Researcher: The target is a bacterial DUF3781 domain-containing protein: MNKEILLSNIDKIHTTKMGMDRIKKNLKLNTNDIIEYCKNKILDKNCNIYKQGKNWYCEINNIRITINAYSYTIITSHTIH

The starting antibody Fv, with heavy (HC) and light (LC) chains each numbered sequentially, is: VH: QVQLQESGPGLVKPSETLSLTCTVSGFSLSGYRFHWVRQAPGKGLEWLGVIDEDGKTNYNTPFTSRLTISVDTSKNQFSLKLSSVTAADTAVYYCARQRLQGLAHWGQGTLVTVSS VL: EIVLTQSPDFQSVTPKEKVTITCRASQSVRIGLHWYQQKPDQSPKLLIKHRKKLHSGIPSRFSGSGSGTDFTLTINSLEAEDAATYYCQQSESNIETFGQGTKLEIK

In silico complex, binder last:
Amino acid sequence: MNKEILLSNIDKIHTTKMGMDRIKKNLKLNTNDIIEYCKNKILDKNCNIYKQGKNWYCEINNIRITINAYSYTIITSHTIH
Amino acid sequence: QVQLQESGPGLVKPSETLSLTCTVSGFSLSGYRFHWVRQAPGKGLEWLGVIDEDGKTNYNTPFTSRLTISVDTSKNQFSLKLSSVTAADTAVYYCARQRLQGLAHWGQGTLVTVSS
Amino acid sequence: EIVLTQSPDFQSVTPKEKVTITCRASQSVRIGLHWYQQKPDQSPKLLIKHRKKLHSGIPSRFSGSGSGTDFTLTINSLEAEDAATYYCQQSESNIETFGQGTKLEIK
């Protein structure tokens, strides 16, 4: 799947206030700029981006960010081992 | 408000090491990348390198043998060392923070003159 | 190394007119092309990121366009304060580069 589709639509990535609080907790972030953090990880050249089912999966530095491919909503973000 | 401040000696002798520190205030380093860019008098911008919060770097090719960029997250600082300097290294040195791949925040710049 | 070549190097421009500056990349930079303004004795200022996204606080008379290797910065209805040097920058490669700059002066 061509990751350029997600990258070209980076500005559409969003989540709810509750989603931002969950991401901050799950990833133990110190920043309040949660959406920017996620977008920077997705834009990083080392980010492995693949589409599976209805979602984009973006993996970098043992972090996975899951994004709905149609709404560009961040569904979950968490650490992986 | 995000602020970046370059500091270090303004005069460096040829063959010595140029050493600069960028102090960052007003935000966390988490999830951001930090750049050094320089500009010789009357010339254009020259990218030197980048470092992330984990200390991973990329350096511009002409500088790979002379340039070291490092980060100290406990002090909210990152630094530049350029060894074996010559007059060609005389420039204004900028530190900058990346946002969505653009360099959105810049320090004021510090002039470093290489002269005996 | 990805080389960015700007055109023109220098342009004397009239207020209220449309100004176009180009940036050509030696290979594709995808969305990783950004524009900066630098006034004398000042730090560079981000104008546009990702080819066409206007940075926060930048006047709407600035716009960007292009794709792949050919990119354009446009200033619609130039103002006197727009006299500056403009740089494109690519972030596609691990080794990032700037164009050589385009200096705009007001007639």

Modeller: All structures and outcomes here are a model's predictions, plausible but unmeasured.

Researcher: What do LC E92Y and LC N94D do in CDR-L3?

Modeller: They are predicted to impair binding. Both original residues only graze target K45, and the variant cannot be placed reliably, so the cause is unclear. The starting design remains the template, the best so far, on which each trial builds.

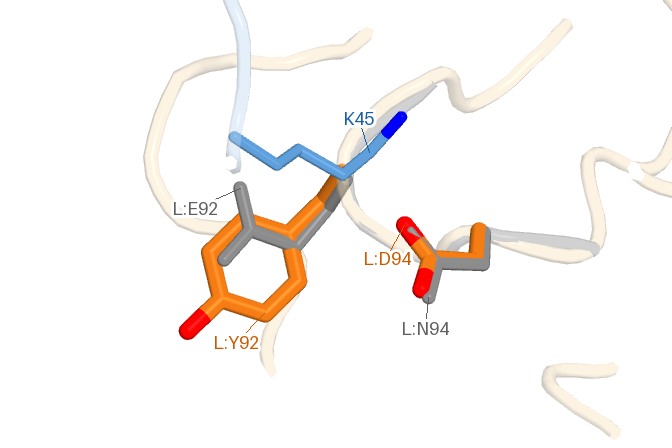
LC E92Y and N94D near target K45, overlaid on the earlier pose, with old side chains gray, new ones orange and target residues blue. Dashes in these pictures mark polar contacts in a single prediction; the description keeps to bonds found in a majority of the models.

Researcher: And LC E92Y alone?

Modeller: It is disfavored by the calculation, again with an uncertain pose. Losing an acid near target K45 might matter, but so faint a contact explains little.

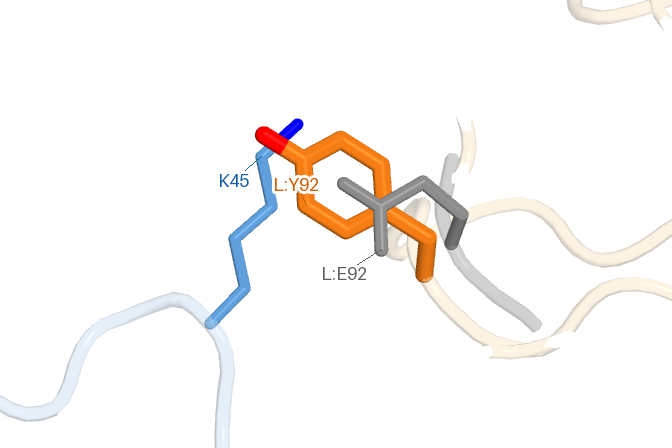
LC E92Y beside target K45.

Researcher: What about HC L100M with LC K53Y?

Modeller: The pair is expected to hurt. In CDR-H3, HC L100 rests against target E36, K39 and L43, while LC K53 in CDR-L2 forms a salt bridge with target D11. Tyrosine cannot supply that charge, but without a dependable new pose, neither mutation can be singled out.

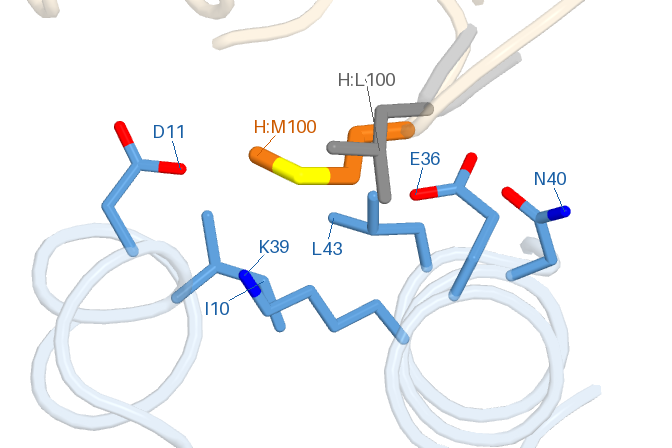
HC L100M with target I10, D11, E36, K39, N40 and L43.

Researcher: How do LC H50W and LC S93R fare?

Modeller: They are predicted to be harmful. LC H50 lies against target L43, and LC S93 skims target K45. Tryptophan may crowd the leucine, or arginine may repel the lysine, though the new arrangement is too uncertain to tell.

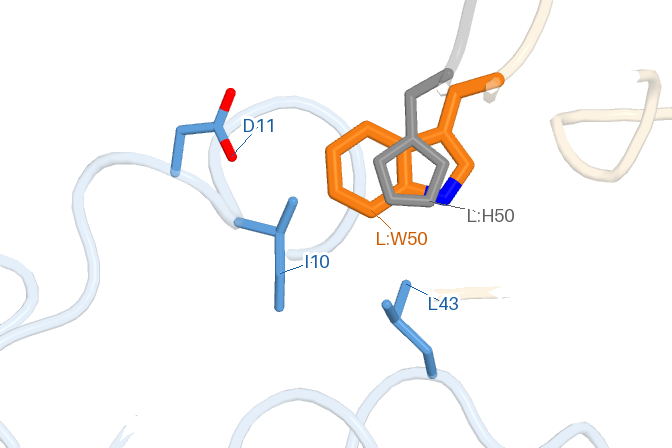
LC H50W with target I10, D11 and L43.

Researcher: What happens with HC E53Q in CDR-H2?

Modeller: It is predicted to improve binding and enters the template. The glutamate has no stable contact, whereas glutamine settles against target Y37. HC S30 also gains contact with target N30 and a backbone hydrogen bond to target T31. A neutral amide is probably easier than a charged carboxylate to bury beside an aromatic ring.

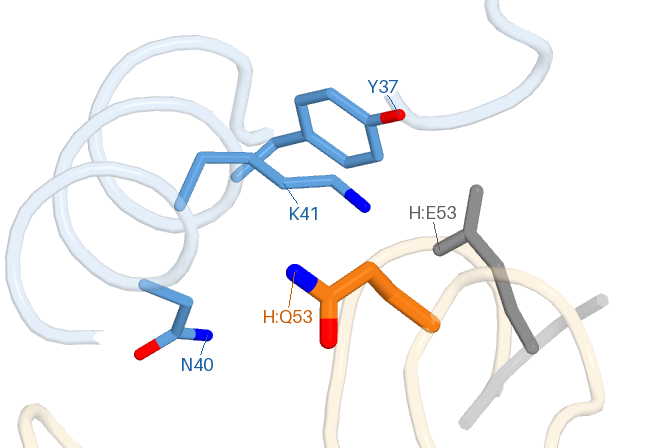
HC E53Q with target Y37, N40 and K41, the old binder overlaid on the new pose.

Researcher: And HC S30I with HC L100V?

Modeller: The calculation favors them, and both are kept. In CDR-H1, isoleucine retains serine's contacts and adds packing against target T31. Valine, like leucine in this template, touches target K39 and makes a backbone hydrogen bond to target E36. LC I31 and H50 now reach target I10, although HC D54 loses its hydrogen bond to target Y37. The credit cannot be divided between the mutations.

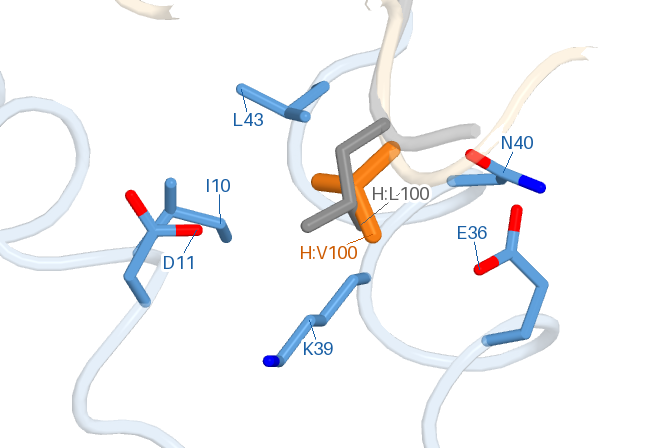
HC L100V with target I10, D11, E36, K39, N40 and L43.

Researcher: What comes of HC R33N with HC Q98E?

Modeller: They are predicted to be severely damaging. HC R33 in CDR-H1 only brushes target N40, and HC Q98 in CDR-H3 brushes target E36 and N40. The variant has no reliable placement, and these light contacts do not explain so large a loss.

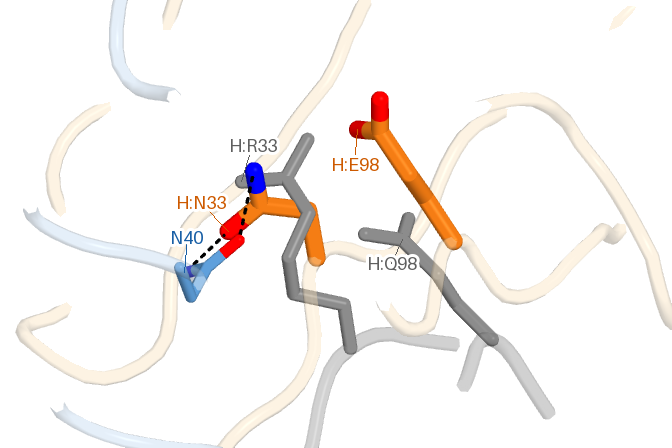
HC Q98E and R33N near target N40.

Researcher: What about HC G31H and HC Y32G in CDR-H1?

Modeller: This trial is disfavored. Histidine reaches further than glycine, touching target N30 and T31 and hydrogen-bonding to the former's backbone. But removing the tyrosine sacrifices a hydrogen bond to target D33 and packing against both target D33 and E36. HC Q53 also stops resting on target Y37. The losses apparently outweigh the gains.

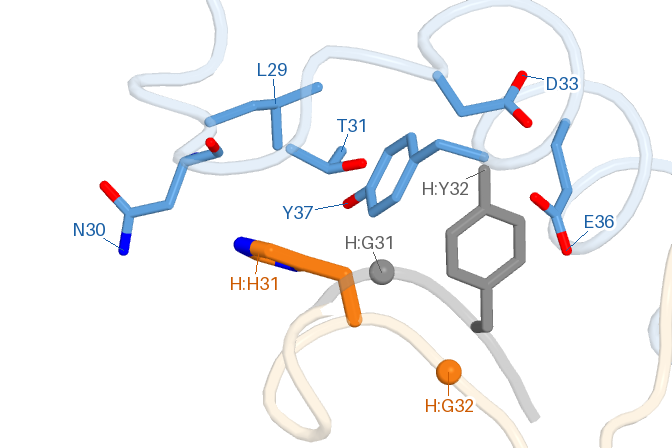
HC G31H and Y32G with target N30, T31, D33, E36 and Y37.

Researcher: And HC R33G?

Modeller: It is expected to hurt greatly, and no trustworthy pose emerges. Arginine's marginal contact with target N40 cannot account for that. It may support the loops' shape in this particular template, but that is conjecture.

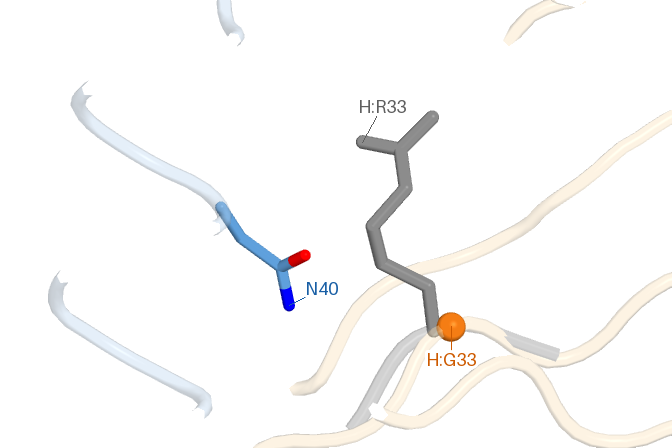
HC R33G near target N40, overlaid on the earlier pose.

Researcher: What does LC E92Y do on the current template?

Modeller: It is again predicted to impair binding. Glutamate has no lasting contact here, and tyrosine only grazes target K45. Meanwhile, LC R30 in CDR-L1 loses its hold on target L7 and the target L43 backbone, and LC I31 leaves target I10, which may explain the cost.

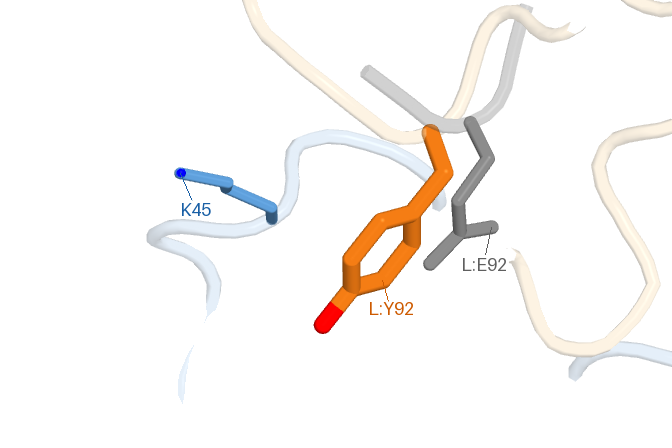
LC E92Y and target K45.

Researcher: And LC E92Y together with HC Q98E?

Modeller: That combination is predicted to be advantageous, and both join the template. Tyrosine now lies against target K45, plausibly along the lysine's hydrocarbon stem, and HC V100 gains packing against target E36. Since tyrosine alone is disfavored on the same template, HC Q98E makes the difference in this pairing. Its contacts do not show why: like glutamine, it merely skims target E36 and N40.

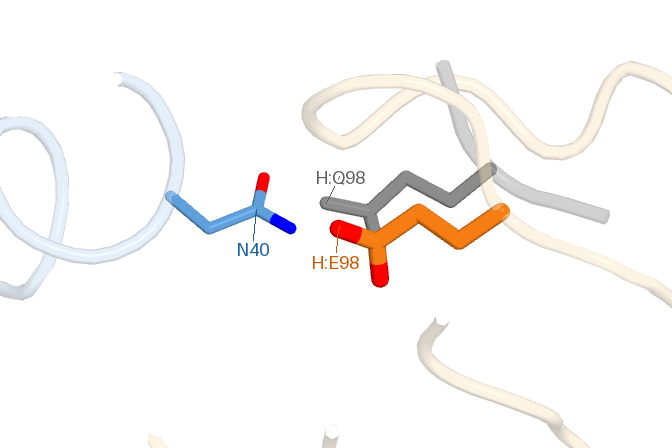
HC Q98E near target N40.

Researcher: How does HC R99K in CDR-H3 fare?

Modeller: It is predicted to be harmful. Lysine keeps the salt bridges to target D33 and E36 but loses arginine's packing against the latter. The broad guanidinium group seems to offer something beyond charge.

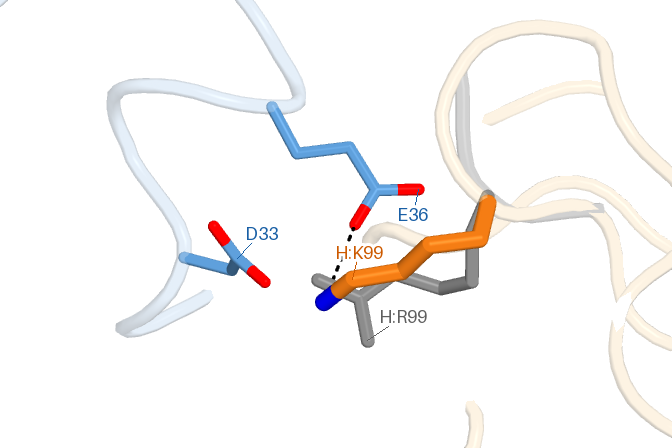
HC R99K with target D33 and E36.

Researcher: What about HC Y32K?

Modeller: It is expected to help and is carried forward. Tyrosine's hydrogen bond to target D33 gives way to a salt bridge, though its packing against target E36 goes. HC R97 gains a salt bridge to target E36, while HC R99 loses one to target D33. A positive charge here likely suits this acidic patch.

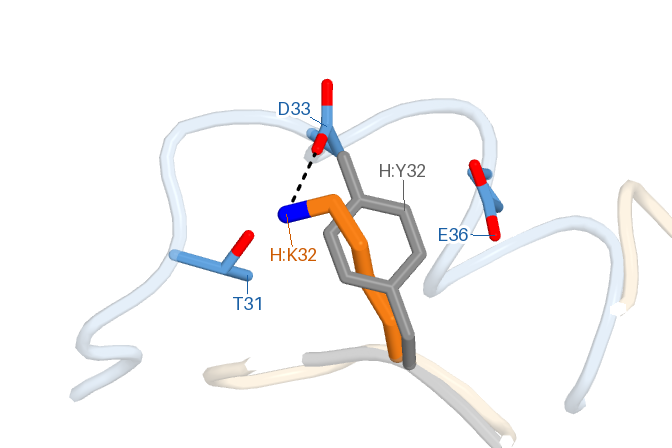
HC Y32K with target T31, D33 and E36.

Researcher: And HC G31P with LC R30Y?

Modeller: The calculation disfavors them. Proline adds packing against target N30 and T31, and tyrosine meets target K3, E4 and L7, removing a like charge near that lysine. However, arginine's hydrogen bond to the target L43 backbone disappears, as does the backbone hydrogen bond from HC I30 to target T31. The extra packing may not repay those bonds.

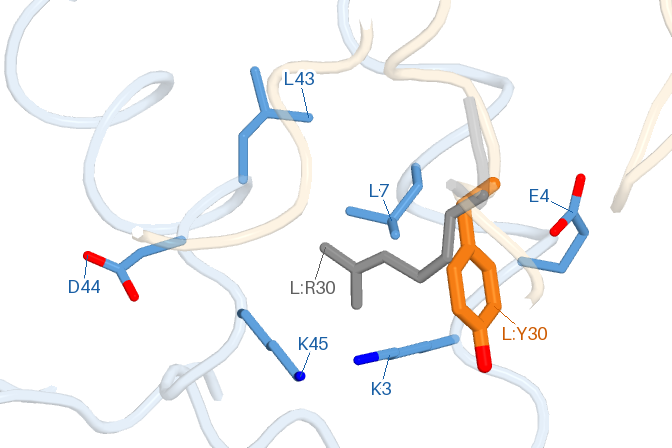
LC R30Y with target K3, E4, L7 and L43.

Researcher: What does HC R33N do by itself now?

Modeller: It is predicted to be tolerated, with no clear change, so the template keeps arginine. Arginine now sits against target N40, which asparagine scarcely reaches, suggesting the contact is dispensable. HC N33 and E98 together are strongly disfavored in the earlier trial, so the surrounding sequence appears to matter.

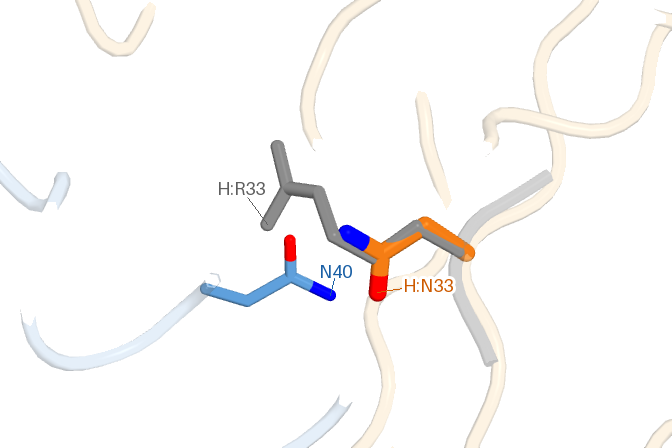
HC R33N beside target N40.

Researcher: What about LC R51N with the reversion LC Y92E?

Modeller: They are predicted to be harmless but bring no gain, and the template stays. In CDR-L2, asparagine loses arginine's faint contact with target S8, while the restored glutamate only brushes target K45. The tyrosine's packing thus looks inessential, unless the two mutations offset each other.

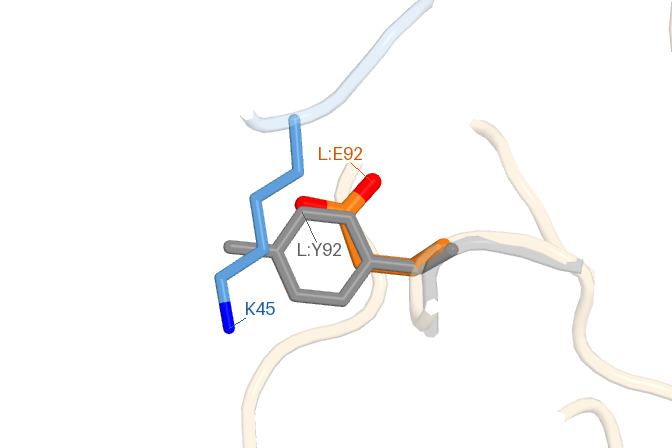
LC Y92E beside target K45.

Researcher: And HC Q101F with LC K53H?

Modeller: They are predicted to impair binding sharply. HC Q101 in CDR-H3 rests on target L43, and LC K53 pairs with target D11. Mostly neutral histidine would probably weaken that salt bridge, and phenylalanine may be too bulky. With the pose unresolved, either could be responsible.

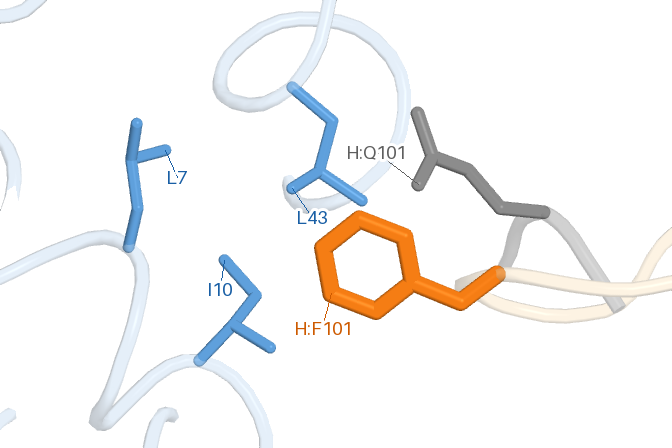
HC Q101F with target L7, I10 and L43.

Researcher: How do HC G31N and HC Q53W fare?

Modeller: They are strongly disfavored. Asparagine fits more closely than glycine against target T31 and Y37. But HC Q53 nestles against target Y37 and N40, hydrogen-bonding to the former's backbone and to the latter, whereas tryptophan only grazes target N30. HC D54 also loses its hydrogen bond to target Y37. The large ring probably cannot fit this polar site, though neither mutation is isolated.

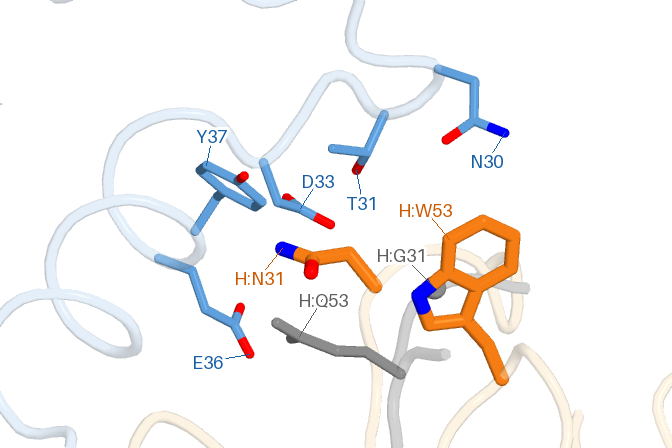
HC Q53W and G31N with target N30, T31 and Y37, the old binder overlaid on the new pose.

Researcher: Which design is best overall?

Modeller: The template carrying HC S30I, Y32K, E53Q, Q98E and L100V with LC E92Y. It is strongly favored over the start, and its interface is confidently predicted: VH: QVQLQESGPGLVKPSETLSLTCTVSGFSLIGKRFHWVRQAPGKGLEWLGVIDQDGKTNYNTPFTSRLTISVDTSKNQFSLKLSSVTAADTAVYYCARERVQGLAHWGQGTLVTVSS VL: EIVLTQSPDFQSVTPKEKVTITCRASQSVRIGLHWYQQKPDQSPKLLIKHRKKLHSGIPSRFSGSGSGTDFTLTINSLEAEDAATYYCQQSYSNIETFGQGTKLEIK

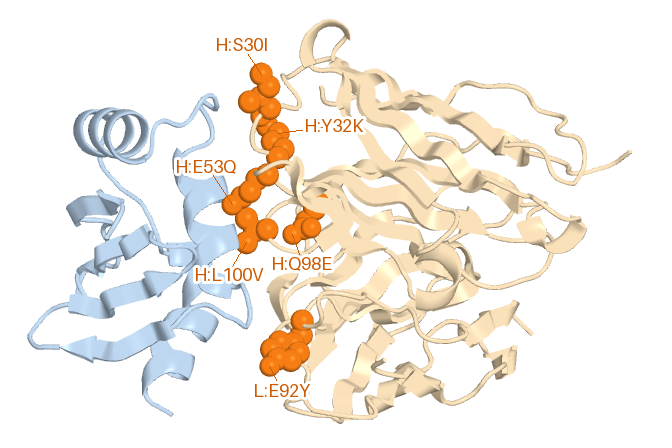
The whole final complex, with the target pale blue, the binder pale orange and side chains that differ from the start as orange spheres.

Researcher: What does this target want from a binder?

Modeller: The predictions favor positive side chains facing target D33 and E36, supplied by HC K32 and R97, with arginine preferred to lysine at HC 99. Around target Y37, N40 and K41, they favor a neutral amide at HC 53, beside HC D54, which hydrogen-bonds to the tyrosine and pairs with the lysine.

Aliphatic residues provide packing: HC I30 against target N30, HC V100 against target E36 and K39, and LC I31 against target L7 and L43. HC Q101 and LC R30 also engage that L43, and LC K53 provides a positive partner for target D11. The contact of LC Y92 with target K45 looks optional.

The predictions argue against glycine at HC 32 or 33, and against aromatic replacements at HC 53 and 101 or LC 30, 50 and 53, although most of that evidence comes from paired mutations. They generally favor preserving hydrogen bonds and salt bridges over adding bulk, and they show that a mutation's effect can change with its template.